# A minibinder against UPF0102 protein A3J43_04410

The starting design is a 65-residue minibinder that sits across a strand edge and a neighboring helix of its target, UPF0102 protein A3J43_04410 from Candidatus Uhrbacteria.

Target sequence: MGKPHPKGIQGEDIAARYLSGKGYDVRERNVHYRGGELDIVAFDPAQKELVFVEVKSRSSRLFGWPEEDVRERKRTRLRLAAGLYLGSHRQYRTAPYRFDIIAIELRETSARVTHYKNVEIR

Starting design: MKKFKKPTEEEAKKLYEEDNTYAIFFKEVEDISDKYAKVDAYLFDPDAPKNPFKFIGEMDRKKPQ

Here is the predicted structure of the unmutated complex.
């Protein structure tokens, strides 16, 4: 059984469609490496740069952001995965890039998208 | 049960209140099951020159309770 339930809207699907709707070119999704992963890799044609997007999903206002130590480990994994992506795609070797966060809050009949551009990943 | 309906522009503006925050609305296209509906998704962009609701694709959504 390869599909135990119908596909529903996931925060990542909403984020990808939001980016396309804003004119980004969504290049890849769910890129996995040992030690890290990339939720969305997109190209911003207005700024002419690659964008590595982390998607955060919330189902209510009670959902908080992770504690700082957890965020630091996530940042390390994100940086590692981005480096591996750039290294395996030589056409992006000298291309400018940035990291964005997209937070998705699903509501009953809508979704709220908050787009934090150019966040610092150390 | 509440159905997915496209809001009026005024209703959408009440949900879109921050500079980096955007709203996506769902309009029901097909009833799939008791738990899921097929919906069209629209991005609300109040700066669009003609229509502030941009179609951004069809999705399956879990029905509201």
């Amino acid at each position: 059984m390869g599909k135990p339930h119908p596909k529903g809207i996931q925060g990542e699907d909403i984020a990808a469609r939001y980016l396309s709707g804003k004119g980004y070119d969504v290049r890849e999704r769910n890129v996995h490496y040992r030690g890290g992963e990339l939720d969305i890799v997109a190209f911003d044609p207005a700024q002419k740069e690659l964008v590595f997007v982390e998607v955060k999903s919330r189902s209510s206002r009670l959902f908080g952001w992770p504690e700082e130590d957890v965020r630091e480990r996530k940042r390390t994994r994100l940086r590692l995965a981005a480096g591996l992506y750039l290294g395996s795609h030589r056409q992006y070797r000298t291309a400018p890039y940035r990291f964005d966060i997209i937070a998705i809050e699903l509501r009953e009949t809508s979704a709220r998208v908050t787009h934090y551009k150019n966040v610092e990943i150390r | 049960m509440k159905k997915f309906k496209k809001p009026t522009e005024e209703e959408a503006k009440k949900l879109y209140e921050e500079d980096n925050t955007y709203a996506i609305f769902f309009k029901e296209v097909e009833d799939i099951s008791d738990k899921y509906a097929k919906v069209d998704a629209y991005l609300f962009d109040p700066d669009a020159p003609k229509n502030p609701f941009k179609f951004i694709g069809e999705m399956d959504r879990k029905k509201p309770q």

The binder's first strand pairs with the target, with backbone hydrogen bonds from binder Tyr22 and Ile24 to target Val113 and Ala111. Its third strand follows the target helix, where binder Met59 rests against target Ile9, Asp13, Ile14 and Arg17. All structures and binding effects here are computed, not measured, and may be mistaken.

Below, residues belong to the binder unless identified as the target's.

## The target's hairpin turn and helix

What does T8L+P64V do to the starting design? Predicted binding is stronger, and this variant becomes the running best. Val64, near the binder's end, lies against target Glu108 as proline did, while helix position 8 has no lasting contact before or after. Elsewhere, Glu11 and Leu15 engage target Arg112 and Tyr22 hydrogen-bonds to target Lys22, but Lys2, Phe4 and Asn20 lose contacts. Removing proline may let the binder settle differently, though neither change is tested alone.

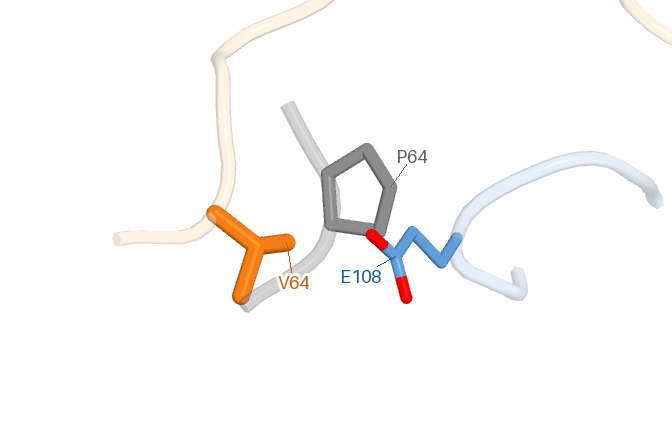
P64V beside target Glu108, with the old side chain gray, the new one orange and target residues blue. In every panel, a dashed line is a polar contact in that particular model; only those that persist from model to model count as bonds in the text.

How does F26G+L43E+D60V fare? It is far less likely to bind, by the model, and has no reliable placement. Glycine removes the first-strand ring that lay among target Ile9, Ile14, Leu106 and Ala111. Glutamate puts charge where second-strand Leu43 met target Tyr18 and Lys22, while Asp60 had bonded through its backbone. Lost nonpolar packing is a plausible cause.

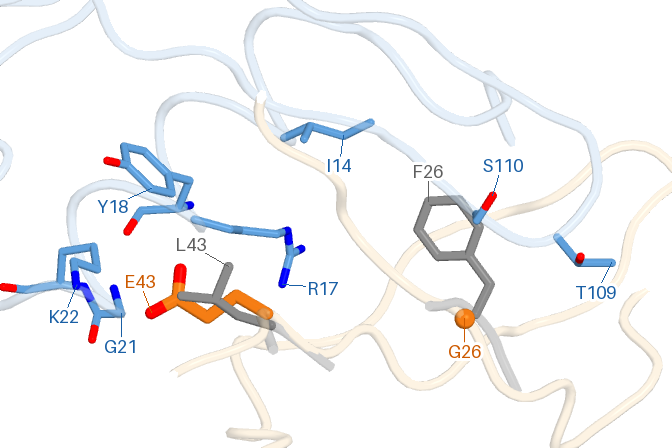
F26G and L43E overlaid on the earlier pose, near target Ile14, Tyr18, Lys22 and Thr109.

What follows from D19L+I56D? Predicted binding is much weaker, with no dependable bound structure. Helix residue Asp19 only grazed target Thr114, but third-strand Ile56 leaned on target Arg17. Although aspartate can pair with arginine, it cannot cover the hydrocarbon stem as isoleucine does, which may matter more here.

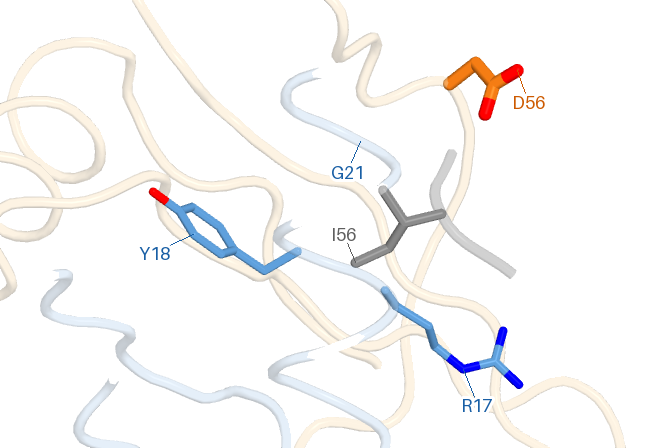
I56D overlaid on the earlier pose, with target Arg17, Tyr18 and Gly21.

## The paired strands and their surroundings

Where does L15V+F25L+V64A leave the design? Predicted binding is about the same, and the running best stays. The smaller Val15 and Ala64 only brush target Arg112 and Glu108, respectively, and position 25 remains peripheral. Glu18 replaces Glu11 in the salt bridge to target Arg112, and Asn20 regains a backbone bond to target His115, perhaps offsetting hydrogen bonds lost by Thr21 and Tyr22.

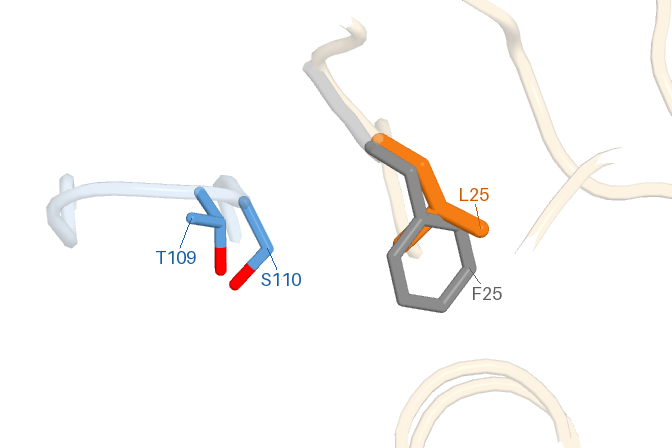
F25L next to target Thr109 and Ser110.

What happens with A23R+F26M? The pair is computed to be strongly unfavorable, and the binder cannot be placed with confidence. Arginine adds bulk and charge where Ala23 skimmed target Ala111. Methionine keeps position 26 nonpolar, but may fill the space between the target's helix and turn less well than a flat ring. Either change could be responsible.

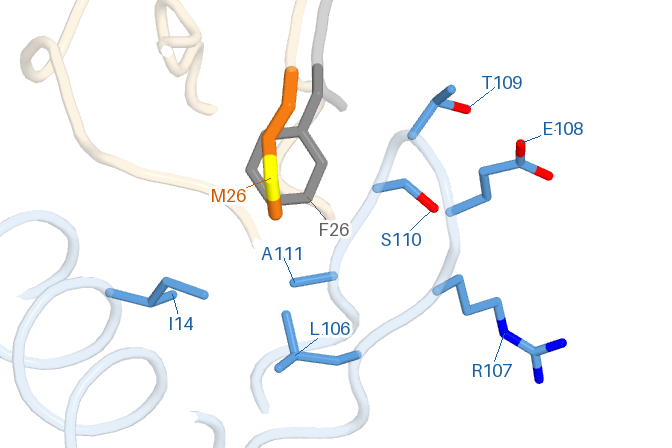
F26M among target Ile14, Leu106, Thr109 and Ala111.

How does T21V+K54E+E58D+D60L compare? Predicted binding is far weaker, and no trustworthy pose emerges. Valine lacks the hydroxyl that lets loop residue Thr21 bond to target Thr114. Glutamate cannot donate a hydrogen bond as Lys54 did to the backbone of target Gly21. These losses could explain the result, while positions 58 and 60, which bonded through their backbones, are harder to interpret.

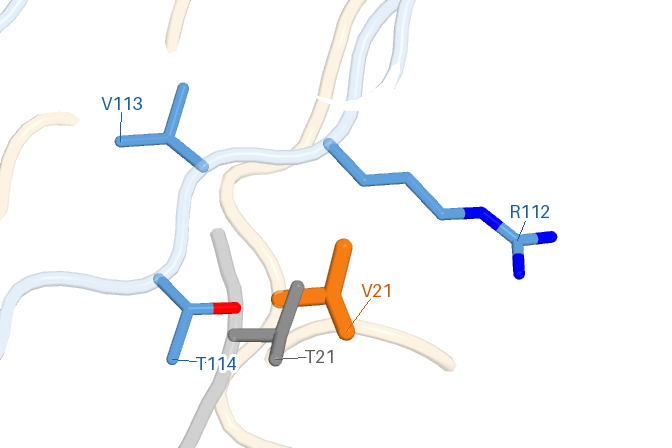
T21V overlaid on the earlier pose, beside target Arg112, Val113 and Thr114.

What about T21N+I56L? By the model, this variant is much less likely to bind. Asn21 still lies against target Arg112 but loses the hydrogen bond to target Thr114, whereas Leu56 preserves the contacts with target Arg17. Other contacts rearrange, including the loss of Glu11's salt bridge. Position 21 is the likelier cause, since an amide has a different reach and geometry from a hydroxyl.

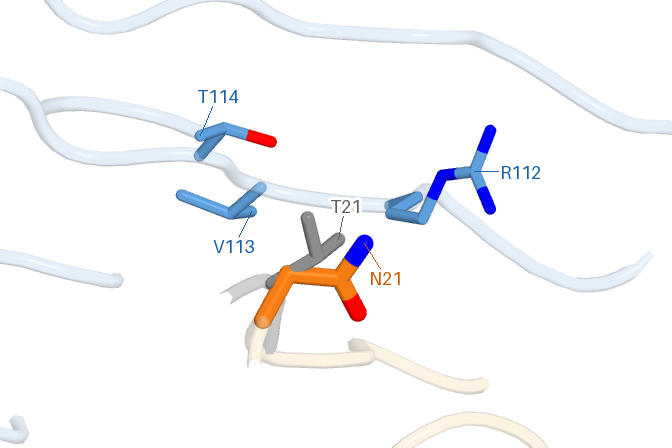
T21N with target Arg112, Val113 and Thr114.

What is the effect of F25D+F26Y+M59I? It is computed to be highly unfavorable, leaving no credible pose. Aspartate puts charge near target Thr109 and Ser110, and tyrosine adds a hydroxyl to the closely surrounded ring at 26. Branched isoleucine may not reach across the target helix as Met59 did. These effects cannot be separated.

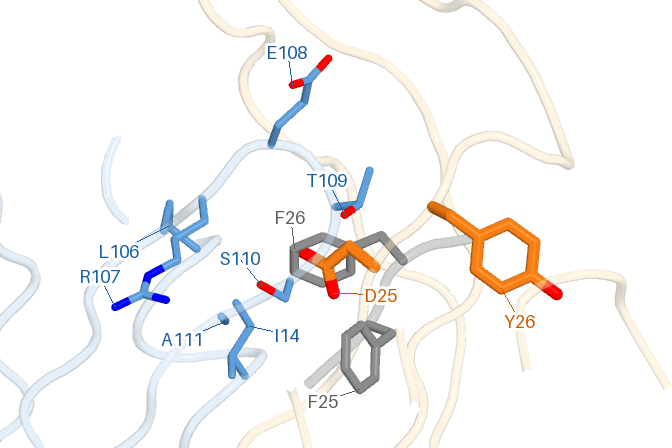
F26Y and F25D near target Ile14, Leu106, Thr109 and Ser110.

## Around target Gln10 and Arg17

How does K3L+A23V+A37K+I56L turn out? It is computed to be favorable, and all four changes enter the running best. Leu3 stays clear of the target, Val23 lightly meets the target strand, and Lys37 now just reaches target Glu108. Leu56 keeps isoleucine's contacts with target Arg17, and its presence here strengthens the suspicion of T21N. Unchanged Arg61 gains hydrogen bonds to target Gln10 and the backbone of target Arg107, while Phe26 loses some packing. The contacts point to no single cause.

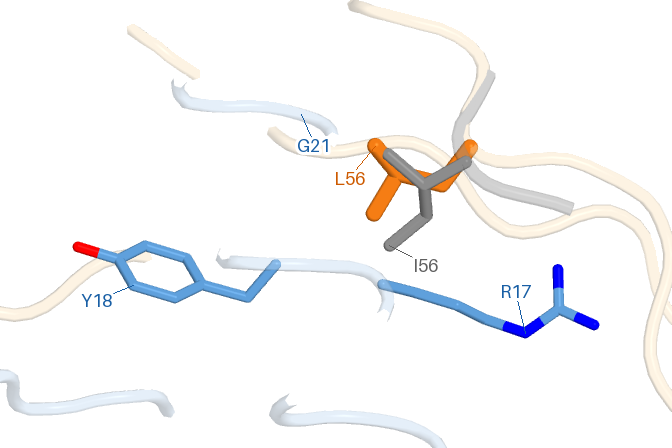
I56L beside target Arg17, Tyr18 and Gly21.

What comes of F26S+R61K? Predicted binding is much weaker. Ser26 loses both the ring's packing and the backbone bond to target Thr109. Third-strand Lys61 keeps the bond to the backbone of target Glu108, but not those to target Gln10 and Arg107. The binder also shifts, suggesting that the ring helps hold the strand in place.

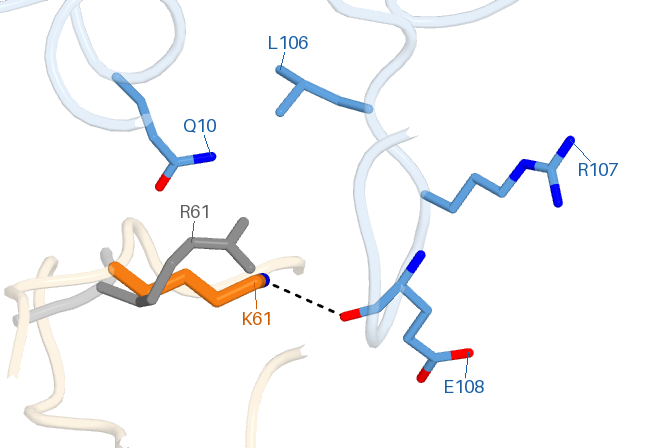
R61K with target Gln10, Leu106, Arg107 and Glu108.

And E9V+E58I+R61V? This variant is more likely to bind, by the model, and becomes the running best. Val61 trades arginine's hydrogen bonds for packing against target Gln10. Ile58 keeps the backbone bond to target Arg17, and helix position 9 remains out of contact. Lys37 now bonds to the backbone of target Glu108, possibly taking over part of arginine's role. The gain belongs to the changes as a group.

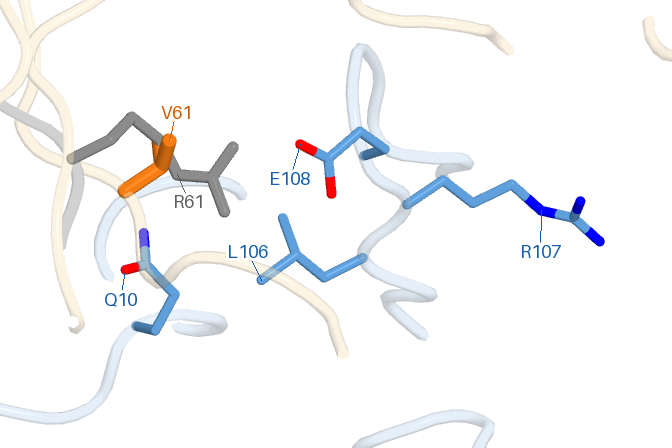
R61V with target Gln10, Leu106, Arg107 and Glu108.

What does Y36S+G57E+M59H bring? The combination is computed to be very unfavorable. Ser36 loses tyrosine's faint contact with target His5 and Gln10, while Glu57 gains a backbone bond to target Arg17. The binder moves, and His59 meets target Val26 instead of target Asp13, Ile14 and Arg17. A polar ring may suit that helix patch less well than flexible methionine.

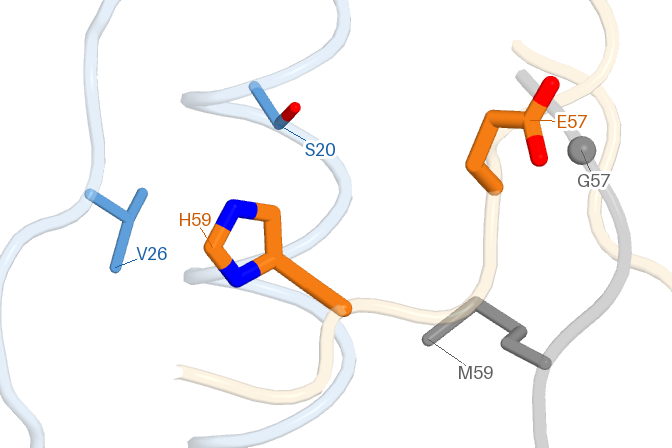
M59H and G57E near target Ser20 and Val26, with the old binder overlaid on the new pose.

## The rim and the strand edge

How does E11L+L43F+K54P+V64L perform? Predicted binding is weaker, so the changes are dropped. Leu11 gives up the salt bridge to target Arg112, and Pro54 loses lysine's bond and packing at target Gly21. Phe43 still meets the target helix, and Leu64 keeps valine's contacts with the turn. The lost polar contacts seem the likelier cause, despite a new salt bridge from Asp47 to target Lys22.

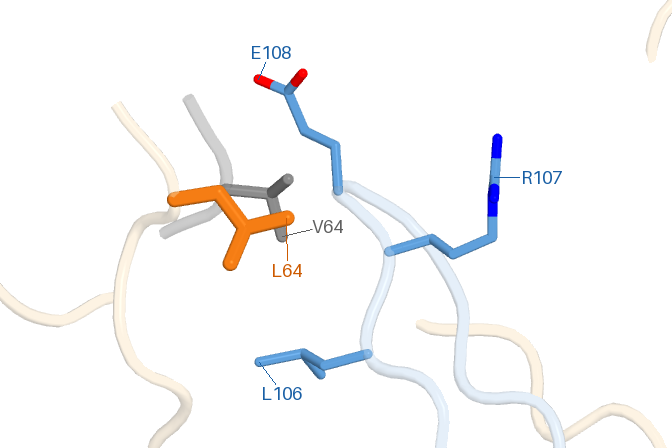
V64L against target Leu106, Arg107 and Glu108.

What results from N20R+T21I+I24A+F26D? The model finds it far less likely to bind and gives no convincing placement. Asn20 was peripheral, but Ile21 lacks the hydroxyl for target Thr114, Ala24 offers less surface to target Val113, and Asp26 puts charge where the ring met target Leu106. Together they probably strip the strand pairing of its side-chain support.

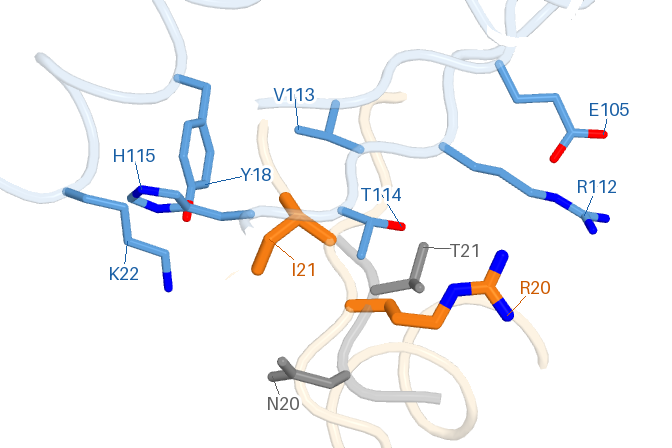
T21I and N20R near target Tyr18, Arg112, Thr114 and His115.

Where does T21S+D45Q land? Predicted binding is essentially unchanged, and the running best is retained. Ser21 keeps threonine's contacts with target Arg112 and Thr114, suggesting that the hydroxyl matters more than the methyl group. Loop residue Gln45 hydrogen-bonds to target Lys22 where aspartate formed a salt bridge, so a neutral partner may suffice.

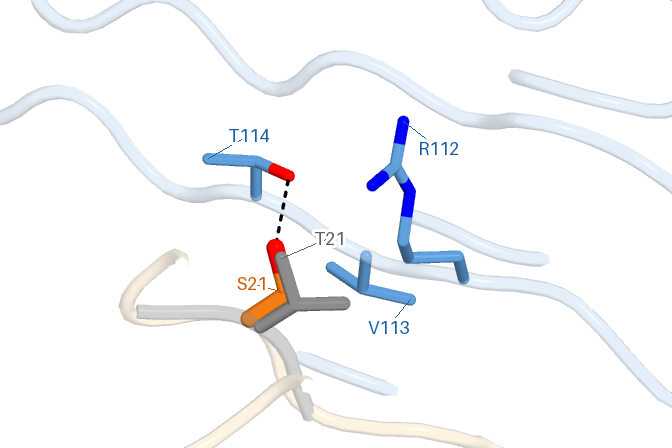
T21S beside target Arg112, Val113 and Thr114.

What does D19G+F26Y+L43Q+V61I do? It is computed to be strongly unfavorable and is not kept. Tyr26 retains the backbone bond to target Thr109 but leaves target Leu106 and Ala111, and Gln43 only skims the target helix. Gly19 loses a faint contact and may loosen the binder's helix, while Ile61 still rests on target Gln10. Tyr22 and Asp45 also lose their bonds to target Lys22. Added polarity at the packing positions 26 and 43 is a plausible explanation.

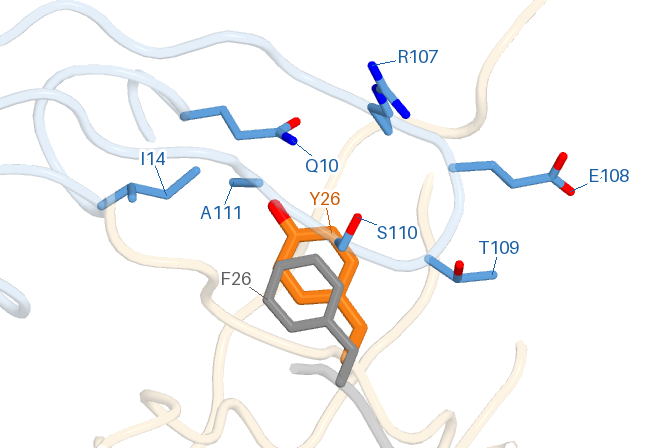
F26Y among target Gln10, Ile14, Glu108, Thr109 and Ser110.

## What this target wants at its interface

The best design overall carries K3L+T8L+E9V+A23V+A37K+I56L+E58I+R61V+P64V. Its predicted binding is far stronger than the starting design's, and its interface is modelled with confidence.

Final design: MKLFKKPLVEEAKKLYEEDNTYVIFFKEVEDISDKYKKVDAYLFDPDAPKNPFKFLGIMDVKKVQ

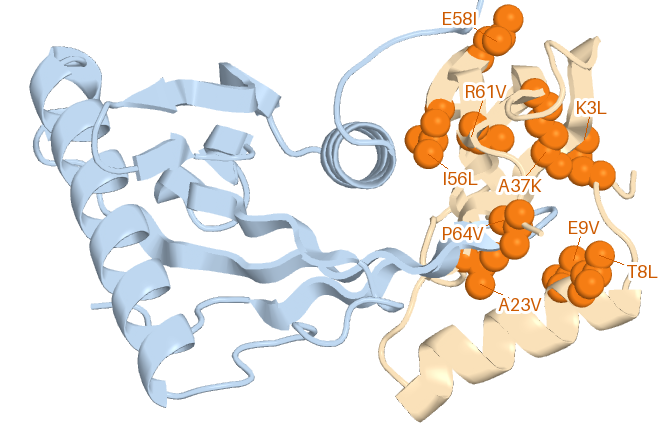
The final complex, with the target pale blue, the binder pale orange and side chains that differ from the start as orange spheres.

The predictions favor a binder strand whose backbone pairs through Tyr22, Ile24 and Phe26 with target Val113, Ala111 and Thr109. Phenylalanine appears preferred at 26, since every variant replacing it has far weaker predicted binding, although each carries other changes too. Position 21 appears to need a small hydroxyl side chain, threonine or serine, for target Thr114.

Along the target helix, the predictions favor nonpolar side chains: leucine at 43, leucine or isoleucine at 56, methionine at 59 and valine at 61. Val64 covers the target's turn. Around this core, the favored design has Glu11 facing target Arg112, a hydrogen-bond acceptor at 45 facing target Lys22, and Lys37 and Lys54 bonding to the target backbone.

By the same predictions, it is best to avoid shrinking the ring at 26 or making it polar, putting polar groups at 43, 56 or 59, and removing the bonding groups at 21 and 54. Because every variant combines changes, these preferences remain inferences.